# Designing a minibinder for Mediator subunit 31

The target is Mediator of RNA polymerase II transcription subunit 31, from sordariomyceta.

Target sequence: MASSQAPPSAPNEGQDNGSREPKYGGYTRFEIELEFVQSLANPNYLNHLAAQKLLQQPAFVAYLKYLQYWSQPPYLKYITYPGPTLKNLELLQQERFRRDIISPDFVAALVQEGTKAAVEWHKEKEV

Starting binder: MSFEELLEVAIELVREMLRPAGISEEEIEEYLESVDPEEFPEGMSFLEMFDILLDNYIEWAERRR

Predicted complex (target, then binder):
């Protein structure tokens, strides 16, 4: 029984060679997980996950804890909006947040907050 | 949580991971309908099920192309 529970190798581990999974005609495991973790920045998508009853499943919550490796180099540099993405990933570790995200009013508040955060993030990079 | 419930959760996770990658709902459903539960021996962990489901998708998608 071989287990591959470790995070996939990042393309930037000092080389762009031996673990090269080509983008031509396919998706790598790294690309799939990257797109998923980035989707967590969207409160509407979190609401969708709650509606699918995934956020109440202990196994899924354990997977969300596993995804926190994206907060570390070298994985962090691949996230387009690391502030909102990692903030939501951290909040998802809290049962209260997982419970609240089903509420449309709560989602709307997060959407407004996330929009402001994205604008502030871009302004800081210009300075 | 029963083994069957755990496998069901793993299947749903794969569905939600493939959607943000831009894979069509039709392709996702076609793949998931091809999944054979007998490939998953009882006692297999959730992360092992998930790894297998993702790896199988990659191989299955390559065959389509």
């Amino acid at each position: 029984m071989a287990s591959s529970q470790a995070p996939p190798s990042a393309p930037n581990e000092g080389q762009d060679n031996g673990s090269r999974e080509p983008k031509y005609g396919g998706y790598t495991r790294f690309e799939i997980e990257l797109e998923f973790v980035q989707s967590l920045a969207n409160p509407n998508y979190l609401n969708h996950l709650a509606a699918q009853k995934l956020l109440q499943q202990p196994a899924f919550v354990a997977y969300l804890k596993y995804l926190q490796y994206w907060s570390q180099p070298p994985y962090l540099k691949y996230i387009t909006y690391p502030g909102p993405t990692l903030k939501n990933l951290e909040l998802l570790q809290q049962e209260r947040f997982r419970r609240d995200i089903i509420s449309p009013d709560f989602v709307a508040a997060l959407v407004q907050e996330g929009t402001k955060a994205a604008v502030e993030w871009h302004k800081e990079k210009e300075v | 949580m029963s083994f069957e419930e755990l496998l069901e959760v793993a299947i749903e996770l794969v569905r939600e991971m493939l959607r943000p990658a831009g894979i069509s709902e039709e392709e996702i459903e076609e793949y998931l309908e091809s999944v054979d539960p007998e490939e998953f021996p009882e006692g297999m962990s959730f992360l092992e099920m998930f790894d297998i489901l993702l790896d199988n998708y990659i191989e299955w998608a390559e065959r389509r192309r």

All structures here are computed rather than measured, so read every effect on binding as a prediction.

## Aromatic and charged contacts

Binder L13, in helix 1, rests against target F60 and Y63. How does L13Y compare with the starting design, our initial reference?

Result: It ranks lower, and the binder cannot be placed reliably. Tyrosine may be too bulky for this spot.

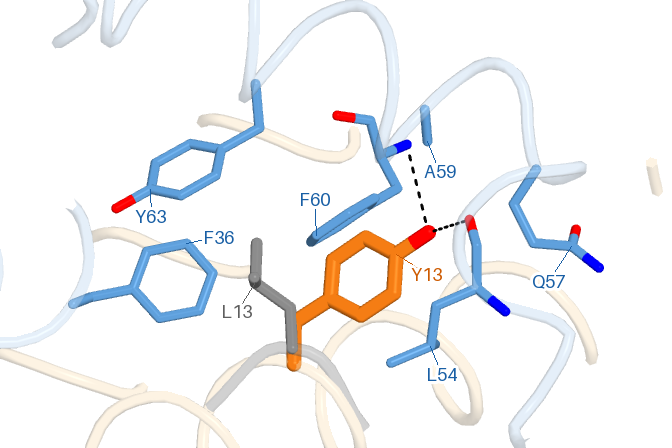
L13Y near target F60 and Y63, with the old side chain gray, the new one orange and target residues blue. The close-ups each come from a single predicted structure, whose polar contacts are dashed; a bond that most other predictions lack is treated as absent in the text.

In binder helix 3, L47 touches target Y63, and binder L54 touches target R29 and I32. What do L47N and L54D do together?

Result: They are predicted to destabilize the complex, leaving its arrangement uncertain. Lost nonpolar packing at either position could be responsible.

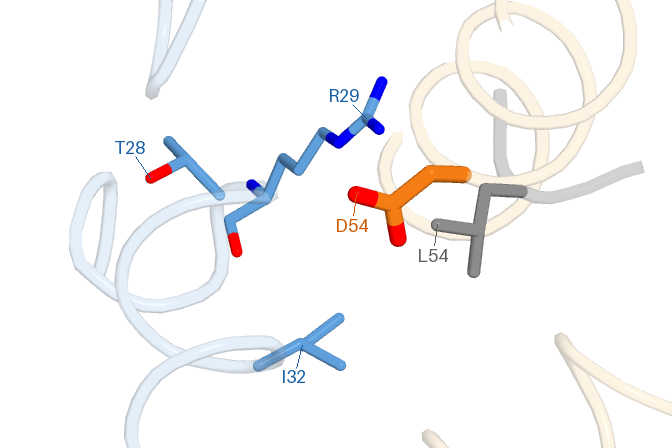
L54D near target T28, R29 and I32.

Binder D51 forms a salt bridge with target R29. What happens with D51A?

Result: The variant is a poorer predicted binder, with no dependable binding geometry. Alanine cannot pair with arginine's charge, which suggests that the bridge matters.

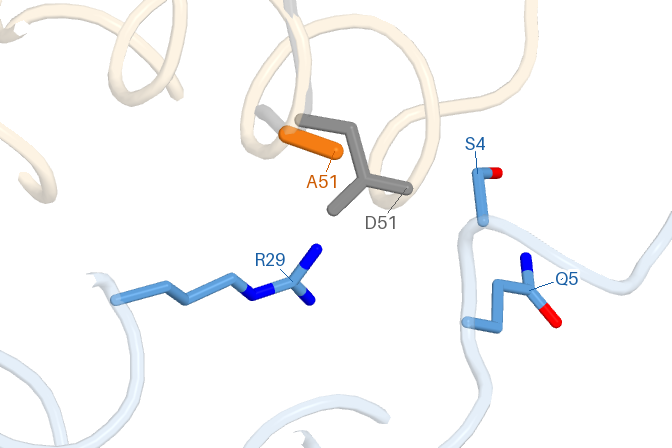
D51A near target R29.

## Helix 1 and its neighbors in helix 3

Binder V9 contacts target Q57, while binder P20 lies against target E35, F36 and S39. How does V9A with P20I fare?

Result: The ranking hardly moves. A9 only grazes the target, and I20 trades target E35 for Y45, so gains and losses may cancel.

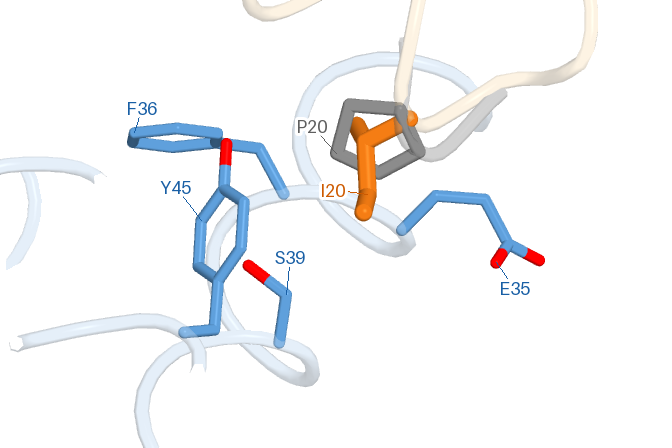
P20I near target E35, F36, S39 and Y45.

Binder E16 hydrogen-bonds to target Y45 and H48, and binder F46 touches target A59. What follows from E16Y plus F46W?

Result: The pair is expected to reduce affinity, and no clear docking emerges. Losing glutamate's hydrogen bonds or adding bulk at either site might explain this.

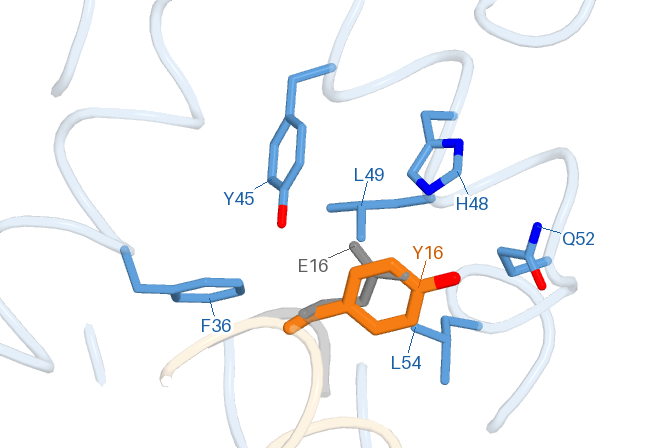
E16Y near target Y45, H48 and L49.

Binder M17 sits among target I32, E33, F36 and Y63, one turn from binder P20, which shares F36. What if M17I accompanies P20I?

Result: The combination is predicted to be harmless but no better, and is not kept. I17 loses target E33 while retaining its nonpolar partners, which may be enough. I20 again reaches target Y45.

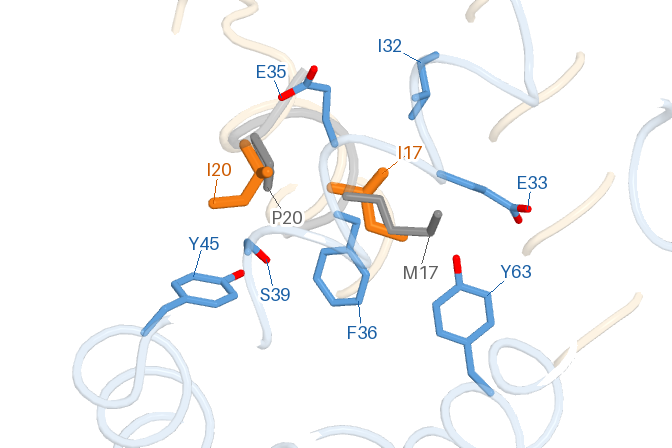
M17I and P20I near target I32, F36, Y45 and Y63.

Binder L47 leans on target Y63. What does shortening it through L47V do?

Result: The variant ranks about level, and the starting design remains the reference. V47 makes no lasting target contact, so this position's packing on Y63 seems dispensable.

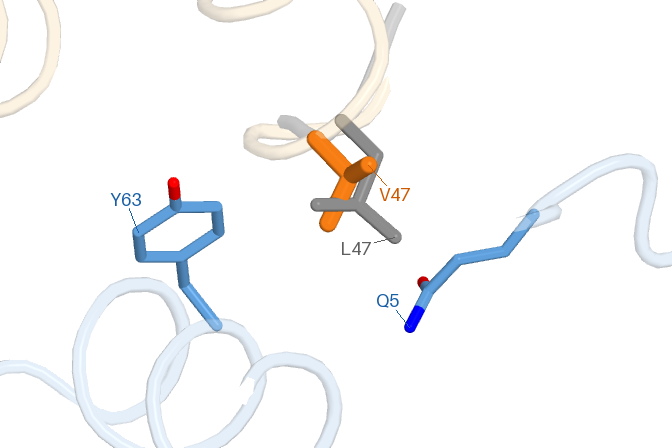
L47V near target Q5 and Y63.

How does P20V alone affect the binder's fit against target E35, F36 and S39?

Result: It gives a far better predicted binder and becomes the reference. V20 keeps those partners and adds target Y45. Binder L13 gains target F36 and binder L47 gains target Y66, although a backbone hydrogen bond between binder E16 and Y45 disappears.

Valine plausibly suits the space beside these aromatic rings. Isoleucine also reaches Y45 without ranking higher, so size may matter, though its accompanying substitutions could have masked a benefit.

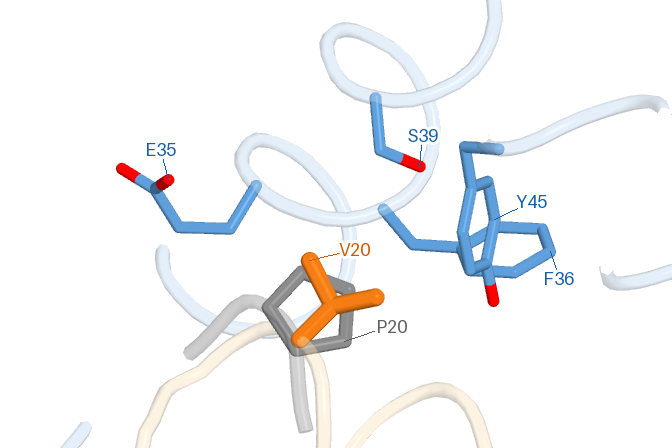
P20V near target E35, F36, S39 and Y45.

## The aromatic patch and the periphery

Binder L13 now contacts target F36, F60 and Y63, whereas binder E62 has no regular partner. What comes of L13G with E62V?

Result: Predicted binding is essentially unchanged, and the reference stays. G13 only brushes target L54 and F60, as V62 does target Y24 and G25. The contacts do not clearly explain this tolerance, though binder M17 and F46 gain packing on target Y63 and F60, respectively.

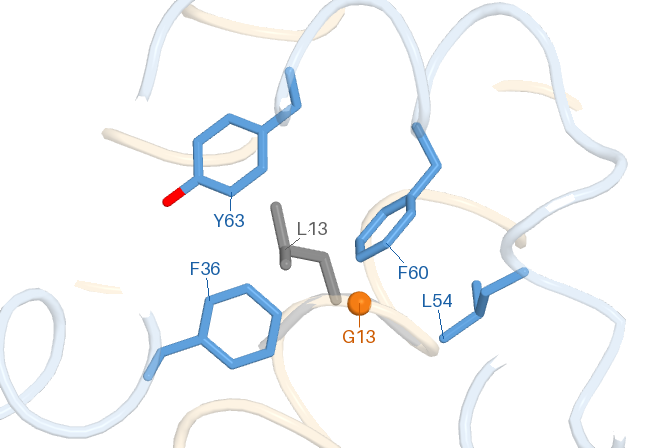
L13G near target F36, F60 and Y63.

Binder E12 skims target L54, beside binder L13 on the aromatic patch. How do E12D and L13F perform together?

Result: They rank far lower. F13 keeps leucine's aromatic partners, but D12 has no steady contact and binder V20 loses target S39. Since tyrosine at 13 also fares poorly and glycine is tolerated, crowding is a reasonable inference, though E12D may contribute.

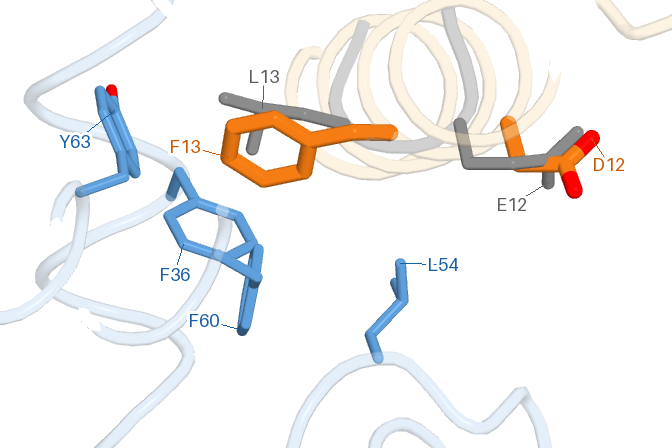
L13F and E12D near target F36, L54, F60 and Y63.

Binder N56, in helix 3, does not consistently touch the target. What is the effect of N56Q?

Result: It is predicted to be neutral and is not carried forward. Q56 also stays clear of the target, which probably explains the indifference.

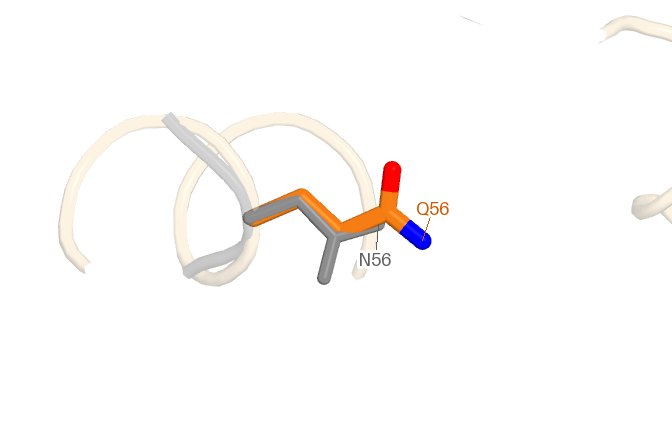
N56Q, with no target residue close enough to draw.

In the reference, binder M17 meets target E33 and F36, and binder L47 meets target Q5, Y63 and Y66. What about M17I with L47G?

Result: This pair is predicted to be harmful. I17 contacts target I32, F36 and Y63, but G47 scarcely reaches target Q5, and binder D55 loses its salt bridge to target R29. With M17I tolerated in an earlier pairing, glycine is the likelier cause, as it removes packing and tends to weaken helices.

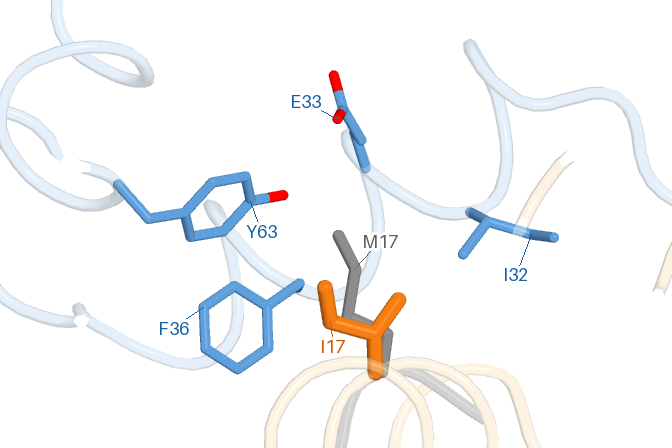
M17I near target I32, E33, F36 and Y63.

Binder M17 touches both acidic E33 and aromatic F36 on the target. How does M17K fare?

Result: It is expected to reduce affinity sharply, and the binder's position becomes uncertain. Burying a charge among nonpolar side chains probably costs more than attraction to E33 can repay.

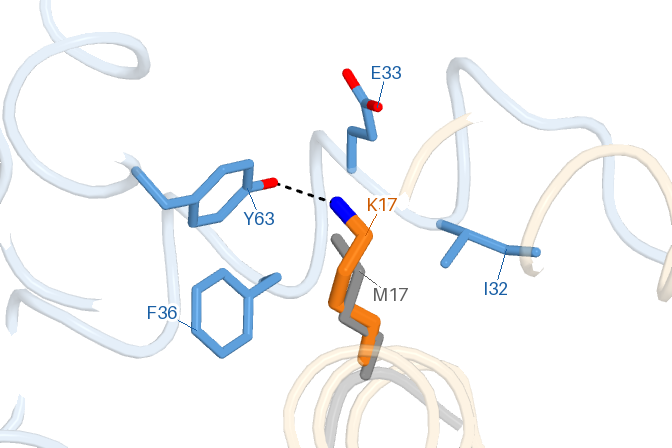
M17K near target I32, E33, F36 and Y63.

## Helix 3 facing target R29 and Y63

Binder D51 and D55 both form salt bridges with target R29. What do D51W and D55E bring?

Result: They are predicted to destabilize the complex greatly. W51 lies against target R29, E33 and Y66, but E55 disengages and both bridges vanish. Together with D51A, this suggests that R29 needs an acidic partner more than extra packing.

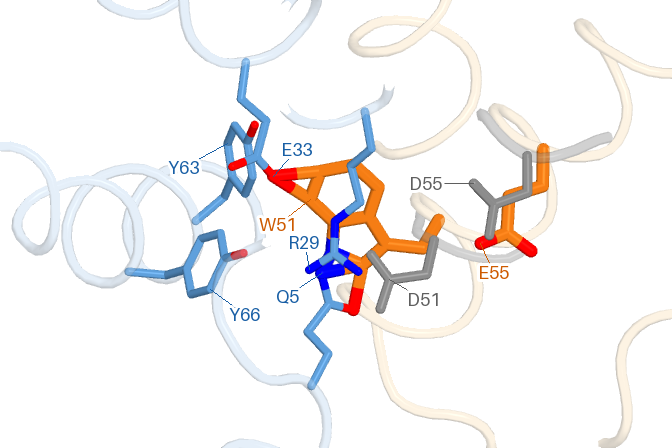
D51W and D55E near target R29, E33 and Y66.

Binder L47 contacts target Q5, Y63 and Y66, and binder F50 contacts target E33 and Y63. Where does L47I with F50I rank?

Result: It ranks higher, and both substitutions join the reference. I47 rests on target Y66 and I50 on target Y63. Contacts are lost rather than gained, so they do not explain the improvement. The isoleucines may fit more comfortably, but neither can be credited alone.

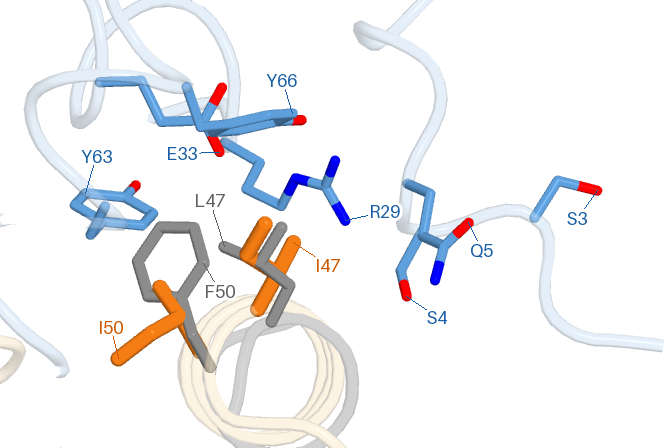
L47I and F50I near target E33, Y63 and Y66.

## Around target Q5, Q57 and A59

Neither binder S45, in a loop, nor binder R64, late in helix 3, has a steady target partner. Do S45D and R64N change anything?

Result: Expected affinity stays about the same, and neither is kept. D45 just grazes target Q5 and N64 remains uninvolved, consistent with peripheral roles.

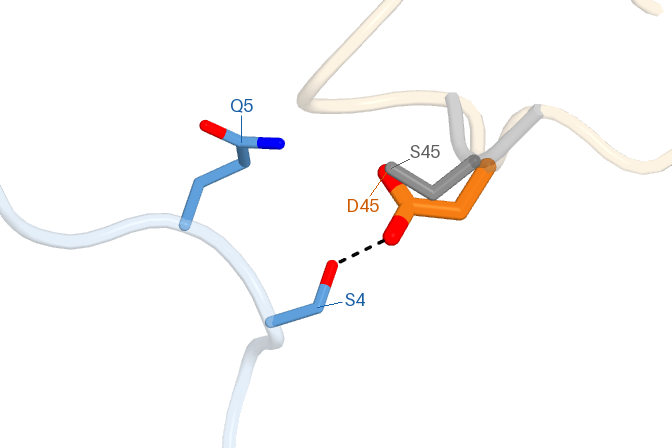
S45D near target S4 and Q5.

Binder F46 now lies against target A59 and Y63. What does F46E do?

Result: It makes a poorer predicted binder. E46 keeps A59 but loses Y63, and new packing by binder V9 and M17 does not compensate. A carboxylate probably suits this nonpolar surface badly.

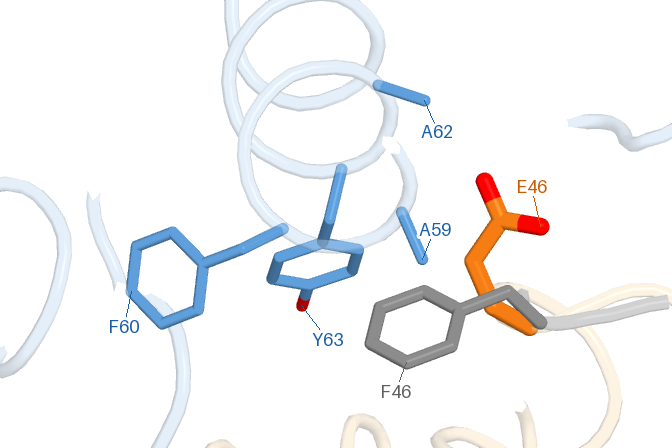
F46E near target A59, F60 and Y63.

Binder V9 rests on target Q57, which binder M1 touches only lightly. How do M1Q and V9L fare together?

Result: They are expected to enhance affinity, and both are kept. Q1 and L9 meet target Q57 much as their predecessors do, so the contacts offer no clear explanation. Leucine's longer reach or stronger helix preference might help, but its effect cannot be separated from that of M1Q.

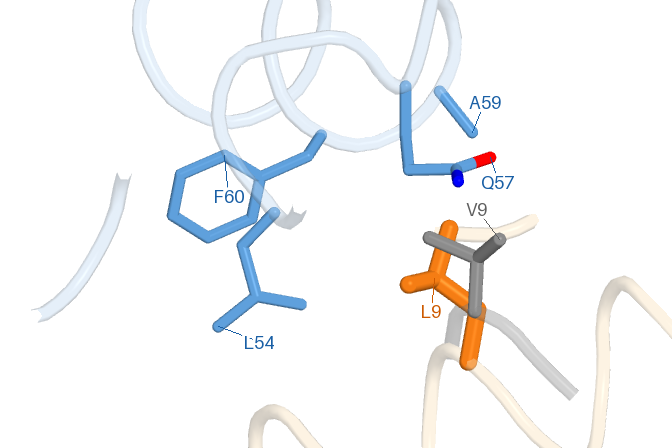
V9L near target L54, Q57, A59 and F60.

## The whole interface

The best design carries M1Q, V9L, P20V, L47I and F50I, and ranks far higher than the start.

Final binder: QSFEELLELAIELVREMLRVAGISEEEIEEYLESVDPEEFPEGMSFIEMIDILLDNYIEWAERRR

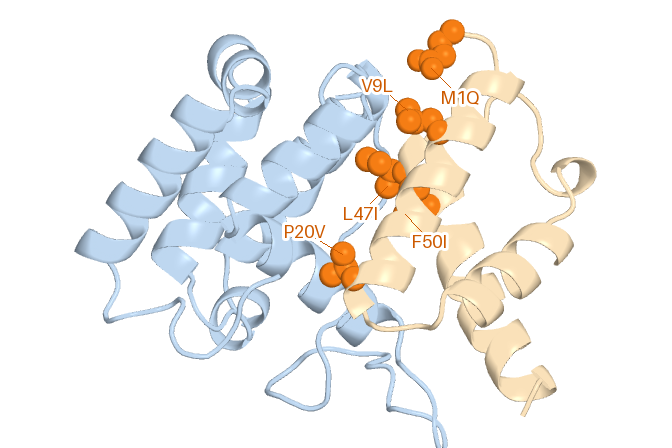
The final complex, with the target pale blue, the binder pale orange and side chains that differ from the start as orange spheres.

In binder helix 1, the predictions most clearly favor valine at 20, against target E35 and Y45. They also favor a nonpolar residue at 17 beside target F36, and leucine at 9 when paired with glutamine at 1. The best design retains L13 on the aromatic patch and E16 for hydrogen bonds to target Y45 and H48.

In helix 3, they favor phenylalanine at 46 and paired isoleucines at 47 and 50, covering target A59, Y63 and Y66. Aspartates at 51 and 55 pair with target R29, with binder L54 packed alongside.

The predictions argue against aromatic bulk at binder position 13, lysine at 17, glutamate at 46 and removal of the acid at 51. Less certainly, because each appears only in a pair, they also disfavor E16Y, F46W, L47G, L47N, L54D and D55E.